The starting design is a nanobody with no reliably predicted way of sitting on its target, a ribbon-helix-helix domain-containing protein from Pseudomonadota. All structures and outcomes here are computed, so they express modelled interface quality and nothing measured at the bench.

The target sequence is: MCELYVKADPILYESRSRSLRIRGVVTTLRLENQFWDILREIAEVDGMTTNQLITKLYDEVMEYRGEVVNFASFLRVSCTRFLAQRRDNVVDLALVPRSA

The starting nanobody is: EVQLVESGGGLVQPGGSLTLSCAASGFTLRYGSAAWYRQAPGKKRELVAGIRRNGGTYYMDSVKGRFTISRDNAKNSVYLQMNSLRAEDTAVYYCATRKISLLALLIGGEPIILWGQGTLVTVSS

Predicted complex (target, then binder):
């Protein structure tokens, strides 16, 4: 078991701002470094850069909801959903549909 | 163009060996689990073997000790080594994986299941 106190690397929960161009507007997002790492992983699944992913998610939220409110919070929640769905349950994932 | 492509099928004599390959394109396979299924004519598709992201494996009882699933993340591929093949192993073999969709990140939906088109394995004298 890894140590969970002072020797833990605190850089993961430190926040970092990153400026992005979204729809021609420079937008600044402030997220904890761990979320930037998770966003990179999500982007890599589909062969995108992190900025491309974030822009695509912004566009999807705008299309789906008609507005973007609290985008940093949306990104954090998306990261937790990604981690939850990345869990390895081969039996659940790979089951053949019943009536096929 | 997100897809899985199986290869390595063919005709082989009983007792022989084949290696099936499943290559992913348009996405990276290493963050998910993958599985091999097979379907003989007139039969339902059945799970043959699976491999988790962490390397844990599953095999159906009739193939244990004869088949080995593995992955190579650098080649974005999953493999099925089939040894001691029997006539009952004759089937179309399919690769499958779960891919997390951007929609699932928005609304909490389930990942989609991607299937390859299949590769035919025939075990015959």
């Amino acid at each position: 078991m890894c140590e969970l106190y002072v020797k833990a690397d605190p850089i993961l929960y430190e926040s970092r701002s990153r400026s992005l161009r979204i729809r021609g507007v420079v937008t600044t997002l402030r997220l904890e470094n761990q979320f930037w790492d998770i966003l990179r992983e999500i982007a890599e699944v589909d062969g995108m850069t992190t900025n491309q992913l974030i822009t695509k998610l912004y566009d999807e939220v705008m299309e789906y909801r008609g507005e973007v409110v609290n985008f940093a919070s949306f990104l954090r929640v998306s990261c937790t959903r990604f981690l939850a769905q990345r869990r390895d349950n081969v039996v659940d994932l790979a089951l053949v549909p019943r009536s096929a | 163009e997100v897809q899985l492509v199986e290869s390595g099928g063919g005709l082989v004599q009983p007792g022989g060996s084949l290696t099936l390959s499943c290559a992913a394109s348009g996405f990276t396979l290493r963050y998910g689990s993958a599985a091999w299924y097979r379907q003989a004519p007139g039969k339902k598709r059945e799970l043959v073997a699976g491999i988790r992201r962490n390397g844990g494996t599953y095999y159906m009882d009739s193939v244990k000790g004869r088949f080995t699933i593995s992955r190579d993340n650098a080649k974005n591929s999953v493999y099925l080594q089939m040894n001691s093949l029997r006539a009952e192993d004759t089937a179309v073999y399919y690769c499958a994986t779960r891919k997390i969709s951007l929609l699932a990140l928005l609304i909490g939906g389930e990942p989609i299941i991607l299937w390859g088109q299949g590769t035919l394995v025939t075990v015959s004298s």

Numbering runs sequentially along each chain rather than by an antibody scheme. Mutations are always in the binder, and each step is compared with the baseline, meaning the best design up to that point.

The first step is Y31F in CDR1, and it ranks about level with the start. The mutation removes a hydroxyl and keeps the aromatic ring. Neither version settles into a trustworthy pose, so there are no contacts to interpret, and Tyr31 stays.

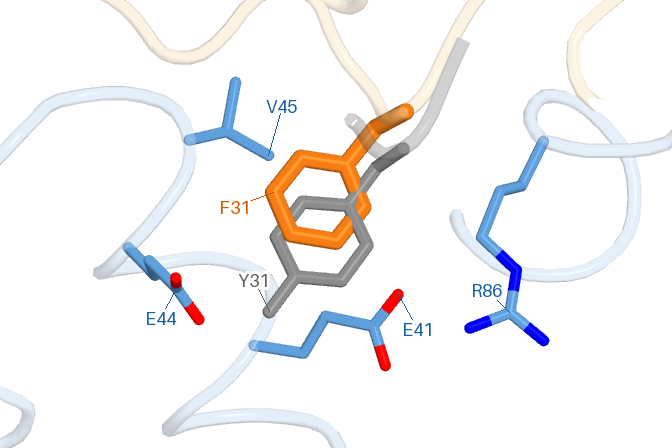
Y31F near target Glu41, Glu44, Val45 and Arg86, with the old side chain in gray, the new one in orange and target residues in blue. Here and below, any dashes link polar atoms that lie close in one sampled model; the text follows the consensus of the predictions, so the two can differ.

R53Y, in CDR2, outperforms the baseline in silico. Where Arg53 had no dependable placement, Tyr53 lies against target Arg86 and makes a backbone hydrogen bond to target Asp88. An aromatic ring is plausibly a better neighbor for an arginine than another positive charge would be. Tyr53 is carried forward.

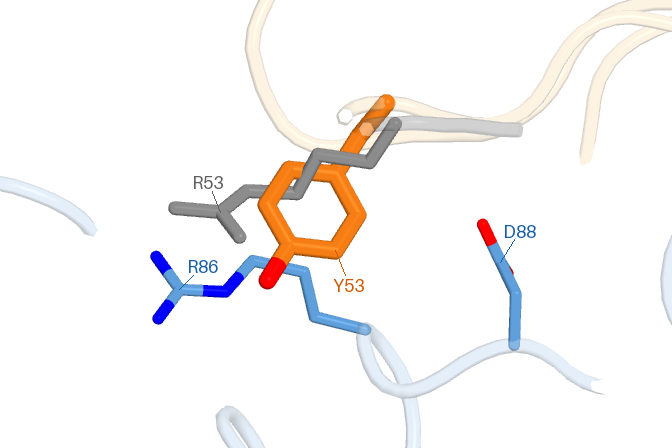
R53Y with target Arg86 and Asp88.

The next step combines R98L, L103K and I113V in CDR3, and predicted affinity is far higher. Binder position 98 trades a salt bridge with target Asp92 for packing against target Asp88, Asn89, Val90 and Leu93. Val113 rests on target Leu93 and Ala94, whereas Ile113 only grazed target Leu95. Lys103 just reaches target Tyr64, where Leu103 had no consistent partner.

Elsewhere, binder Tyr58 engages target Asn89 and Val91, and binder Ile100 meets target Val45, though binder Ile107 stops packing against target Tyr64. Better hydrophobic coverage of target residues 90 to 94 is a reasonable explanation, but no single mutation can take the credit. All three join the baseline.

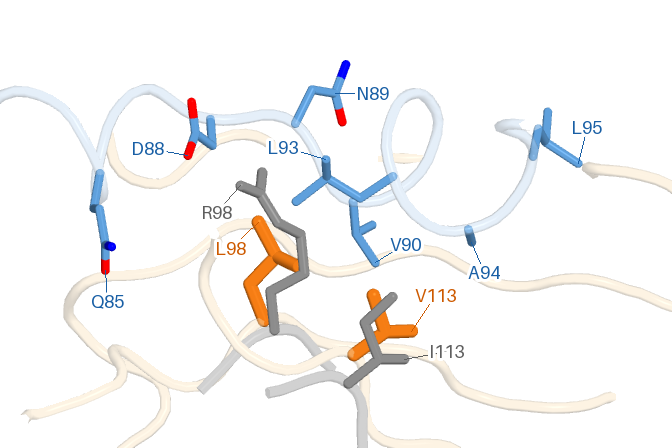
R98L and I113V with target Asp88, Asn89, Val90, Leu93, Ala94 and Leu95.

With K99Q, L106K and P111V, also in CDR3, the design ranks far lower. In the baseline, Lys99 pairs with target Asp46, Leu106 lies against target Glu60, Tyr64 and Phe74 while its backbone bonds to target Arg81, and Pro111 covers target Gln85, Asp88 and Leu93. The mutant has no credible pose at all. A charge pair, a hydrophobic contact and a backbone constraint change together, so any of them could be responsible. None is kept.

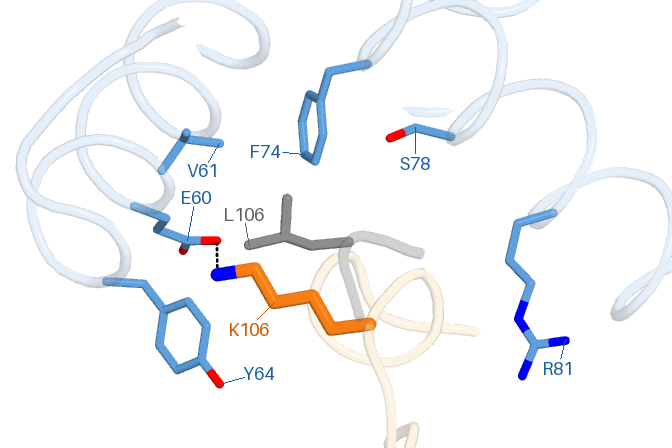
L106K among target Glu60, Val61, Tyr64, Phe74, Ser78 and Arg81.

Y31F, tried on the current baseline, underperforms in silico. Phe31 still packs against target Glu41, Val45 and Phe82 and lies against target Glu44, but it cannot make the tyrosine's hydrogen bond to that glutamate. Binder Thr28 and Arg30 pick up polar contacts with the same residue, apparently without compensating. The hydroxyl seems to matter once the pose is defined, and Tyr31 remains.

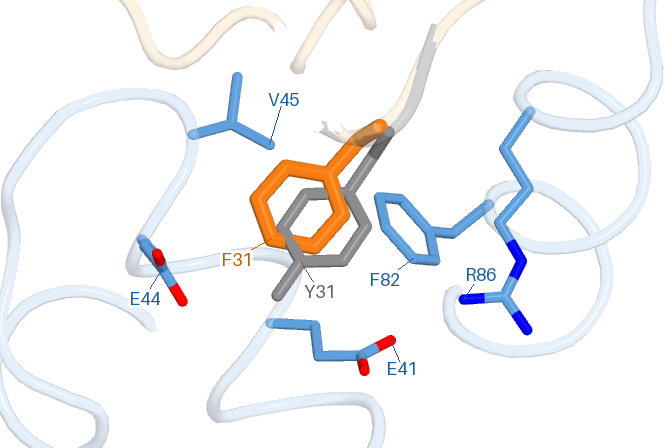
Y31F with target Glu41, Glu44, Val45, Phe82 and Arg86.

Predicted affinity is far lower with G108S in CDR3. Either residue only brushes target Arg81, yet binder Leu106 loses its backbone hydrogen bond to that arginine and binder Pro111 leaves target Asp88. Glycine allows backbone angles that are costly for other residues, so the likely problem is loop shape. Gly108 is retained.

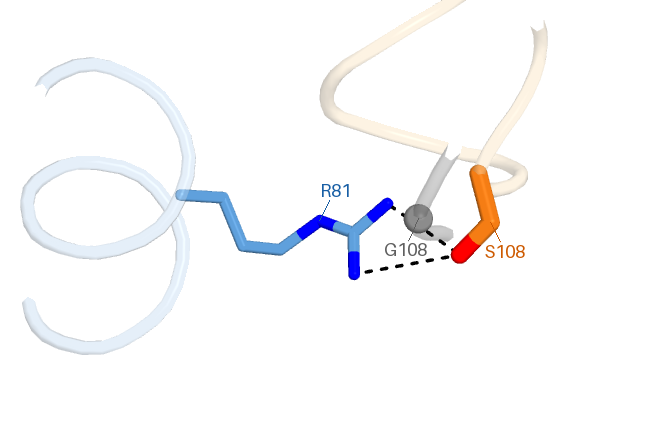
G108S beside target Arg81.

S101T, in the same loop, ranks lower. Ser101 has marginal contact with target Gln85, and Thr101 has no lasting contact at all. Binder Ile100, Glu110 and Pro111 come away from target Val45, Leu93 and Asp88, respectively. The branched side chain may nudge the loop out of position, and the baseline keeps serine.

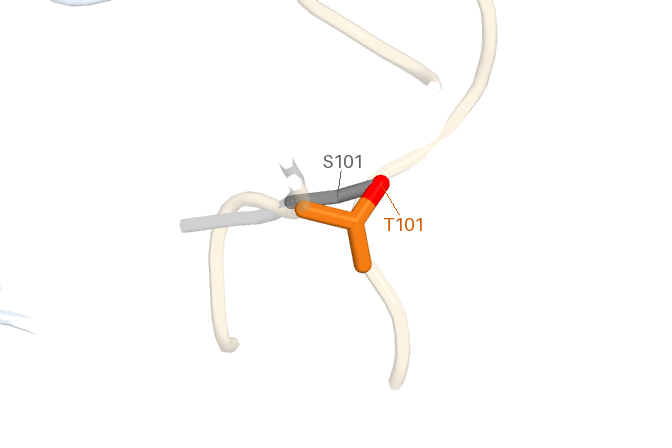
S101T, with no target residue near enough to draw.

Next is I107P in CDR3, which ranks higher. The position itself hardly participates: isoleucine skims target Arg81 and proline skims target Tyr64. Around it, binder Lys103 gains a salt bridge to target Glu60, Ala104 a backbone hydrogen bond to target Gln85, and Val113 packing with target Val90. Binder Leu98, Ile100 and Glu110 give up contact with target Asn89, Val45 and Leu93, respectively. Proline restricts the backbone and may hold the loop in a shape that suits this surface. Pro107 enters the baseline.

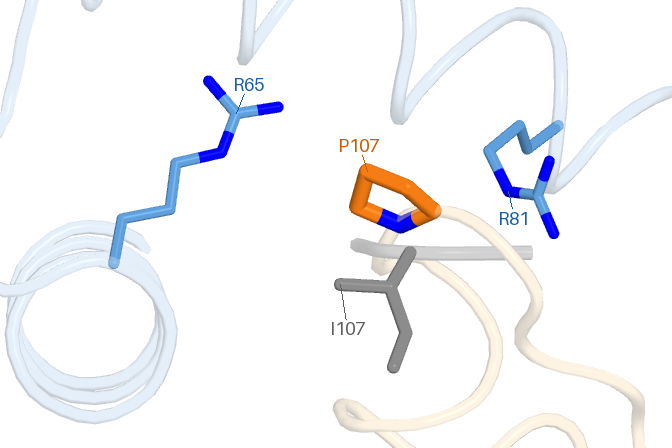
I107P with target Arg65 and Arg81.

S33P in CDR1 underperforms in silico by a wide margin. Ser33 hydrogen bonds to the target backbone at Asp88 and Val90, while proline, which has no donor, merely leans on Val90. Binder Arg52 and Tyr58 also lose their hydrogen bonds to target Arg87 and Asn89. Some new packing appears elsewhere, but it does not seem to replace this polar network. Ser33 stays.

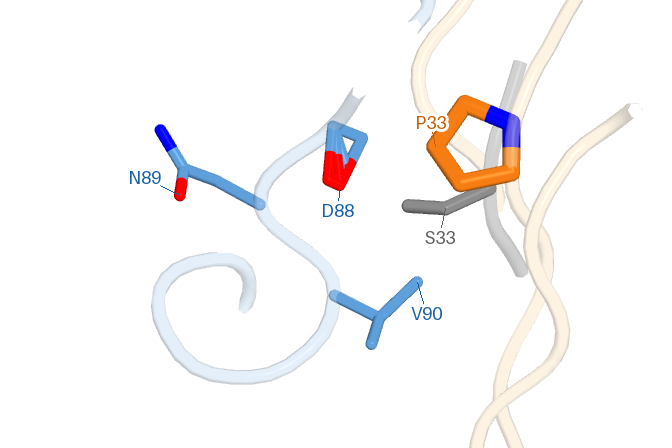
S33P with target Asp88, Asn89 and Val90.

The step L98Y ranks far lower. Binder Leu98 fits among target Asp88, Val90 and Leu93, whereas tyrosine lies against target Asp92 instead. Hydrogen bonds from binder Ser33 and Arg52 to the target backbone at Val90 and Arg87 disappear, as does framework Leu47's contact with target Val91. The ring is probably too bulky for the site, so leucine is kept.

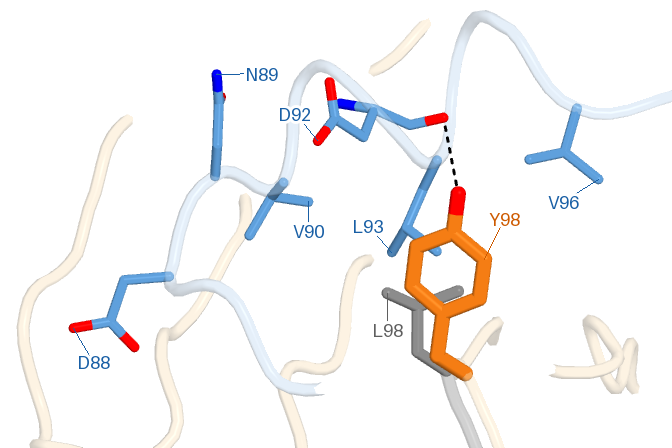
L98Y with target Asp88, Asn89, Val90, Asp92 and Leu93.

For L102D in CDR3, predicted affinity is lower. Leu102 occupies a largely hydrophobic patch formed by target Met48, Leu53, Lys56 and Leu57. Aspartate makes a salt bridge with that lysine, but abandons the rest of the patch and brings a negative charge close to target Asp46 and Glu60. The new ion pair apparently cannot cover those costs, and the mutation is dropped.

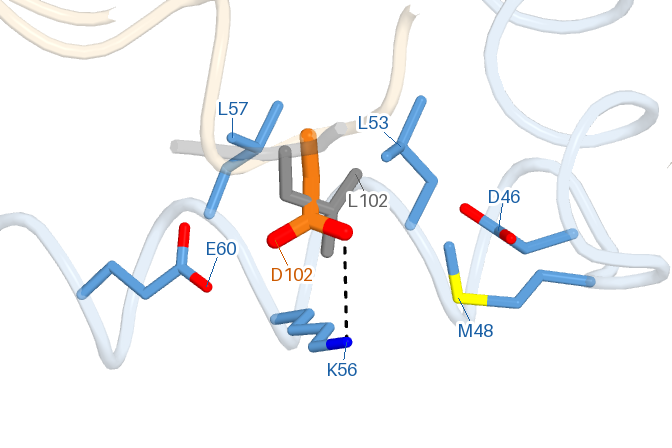
L102D among target Asp46, Met48, Leu53, Lys56, Leu57 and Glu60.

V113W underperforms the baseline in silico. Valine contacts target Val90, Leu93 and Ala94. Tryptophan keeps only Leu93 of these and reaches the target's Arg98, while binder Ser33, Arg52 and Tyr53 lose contacts with target Val90 or Arg87. A large side chain seems to disturb how this stretch lies on the nanobody, and Val113 remains.

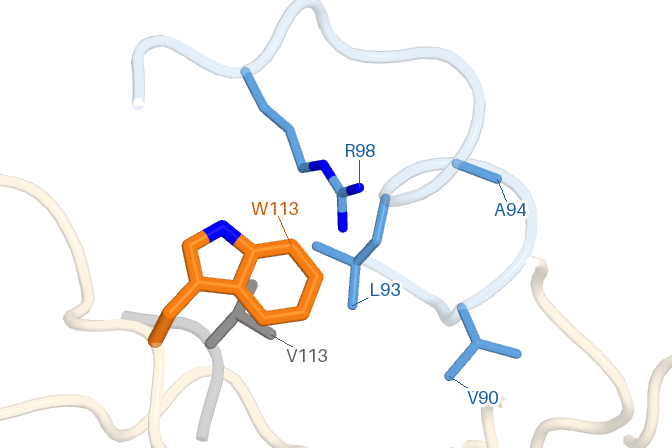
V113W with target Val90, Leu93, Ala94 and Arg98.

R30K in CDR1 leaves predicted affinity essentially unchanged. Lysine forms a salt bridge with target Glu44, which arginine only grazed, and binder Thr28 bonds to that glutamate's backbone. Meanwhile binder Arg52 and Tyr53 lose their hold on target Arg87. The gains and losses may cancel, and the baseline keeps Arg30.

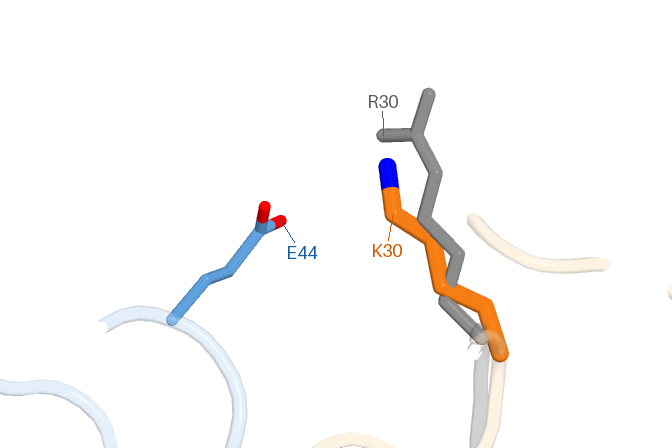
R30K beside target Glu44.

With L106M, the design ranks about the same. Both side chains lie against target Glu60 and Phe74. Methionine adds target Val61 and Tyr64, but the backbone hydrogen bond to target Arg81 goes. The site appears to accept either of these similarly sized hydrophobic residues, and Leu106 stays.

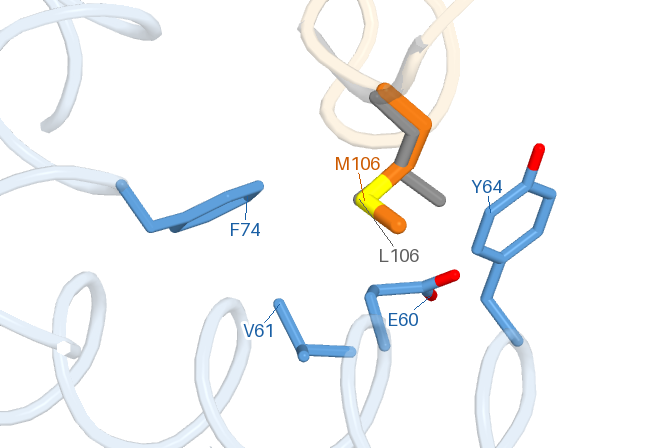
L106M with target Glu60, Val61, Tyr64 and Phe74.

Y31V ranks lower than the baseline. Valine preserves the hydrophobic contact with target Val45 and Phe82 but is too short to reach target Glu41 and Glu44, and it has no hydroxyl to offer the latter. Binder Thr28 and Ser33 gain hydrogen bonds while Arg52 loses its own. As with phenylalanine, doing only part of tyrosine's job seems insufficient, so valine is not adopted.

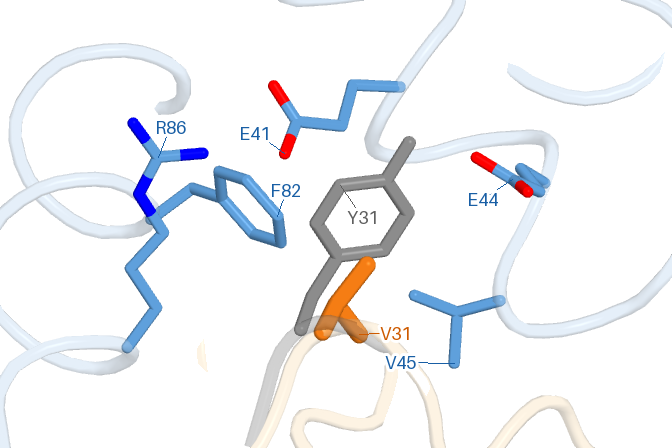
Y31V with target Glu41, Glu44, Val45, Phe82 and Arg86.

Combining S33P, R52N and L98R gives a far lower predicted affinity. Pro33 again replaces hydrogen bonds to the target backbone with simple packing. Asn52 bonds to the backbone of target Val90, where Arg52 engaged target Arg87 and Asn89. Binder Arg98 forms a salt bridge with target Asp88 and still touches target Leu93, but no longer covers target Val90. Binder Tyr58 also releases target Asn89. S33P was very costly alone and could account for the result, which leaves the other two effects uncertain. All three are discarded.

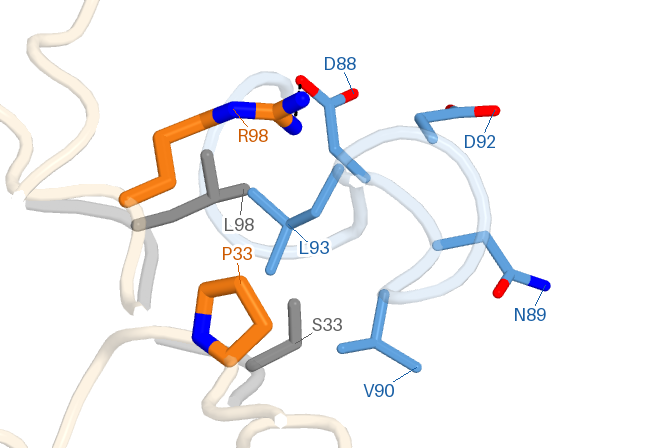
L98R and S33P with target Asp88, Asn89, Val90, Asp92 and Leu93.

Y53S ranks on a par with the baseline. Tyr53 hydrogen bonds to target Arg86 and lies across target Arg86 and Arg87. Serine bonds to the backbone of Arg86 instead, and binder Tyr31 takes up packing against that arginine. The ring thus looks dispensable here, which suggests that the earlier R53Y gain owed something to removing a positive charge. Tyr53 is retained.

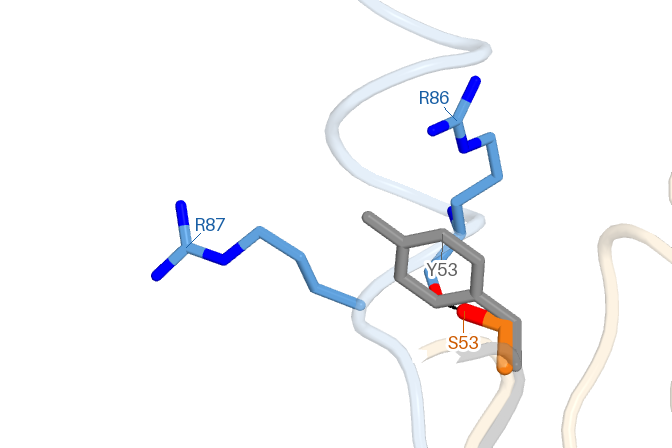
Y53S with target Arg86 and Arg87.

Together, G26K, Y31T and V113L underperform heavily in silico. Binder position 26 stays at the fringe of target Asp46. Thr31 keeps target Val45 and Phe82 but loses target Glu41 and Glu44, and Leu113 only skims target Val90, giving up valine's fit against target Leu93 and Ala94. Binder Tyr58 and Trp115 also separate from target Asn89 and Ala94. The contacts point toward positions 31 and 113, although this step cannot separate the three. The baseline is unchanged.

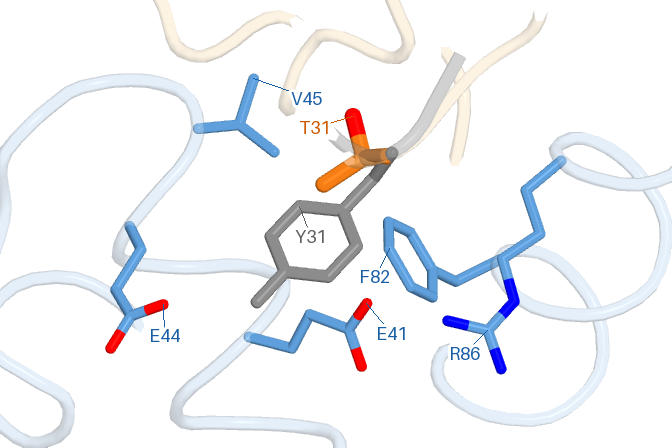
Y31T with target Glu41, Glu44, Val45, Phe82 and Arg86.

Y31R ranks far lower. Arginine might look like a natural partner for target Glu41 and Glu44, but it finds no stable contact, so all of tyrosine's packing and its hydrogen bond are lost. A flexible, charged side chain probably suits target Val45 and Phe82 poorly. Tyr31 stays.

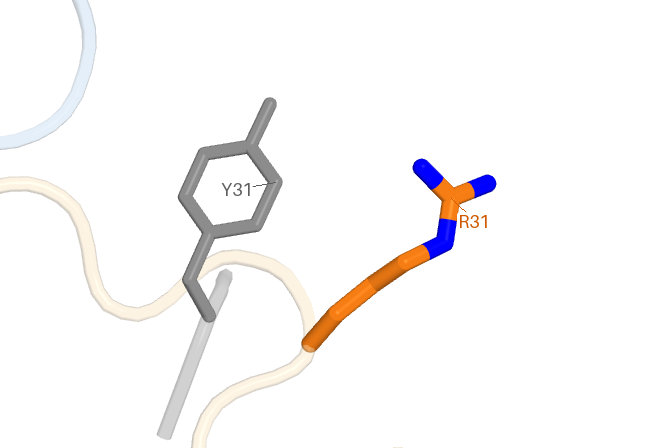
Y31R, with the old binder overlaid on the new pose and no target residue near enough to draw.

The best design overall carries R53Y, R98L, L103K, I107P and I113V. It ranks far higher than the start and has a confidently predicted interface.

Its sequence is: EVQLVESGGGLVQPGGSLTLSCAASGFTLRYGSAAWYRQAPGKKRELVAGIRYNGGTYYMDSVKGRFTISRDNAKNSVYLQMNSLRAEDTAVYYCATLKISLKALLPGGEPIVLWGQGTLVTVSS

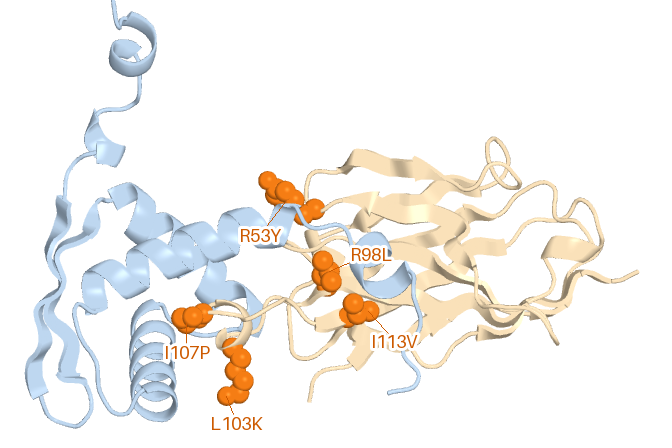
The whole final complex, with the target in pale blue, the binder in pale orange and side chains that differ from the start as orange spheres.

Against this target, the predictions favor a CDR3 that lays hydrophobic side chains on the helices, with matching charges at the edges. Binder Leu102 covers the patch around target Leu53 and Leu57, Leu105 meets target Ile42 and Phe82, and leucine or methionine at 106 sits on target Phe74. Binder Lys99 and Lys103 pair with target Asp46 and Glu60. The loop's backbone bonds to target Arg81 and Gln85, and binder Ser101, Pro107 and Gly108 appear to support its shape despite making little contact.

Along target residues 86 to 94, the models prefer compact aliphatic side chains, Leu98 and Val113 in the binder, backed by hydrogen bonds from binder Ser33, Arg52 and Tyr58. Binder position 53 accepts tyrosine or serine. At binder position 31, tyrosine is favored, with a ring for target Val45 and Phe82 and a hydroxyl for target Glu44.

The predictions argue against large aromatics at binder positions 98 and 113, proline at 33, arginine at 31, aspartate at 102, and even the small enlargements tried at 101 and 108. They also suggest that a new salt bridge is a poor trade when it costs a well-fitted hydrophobic contact.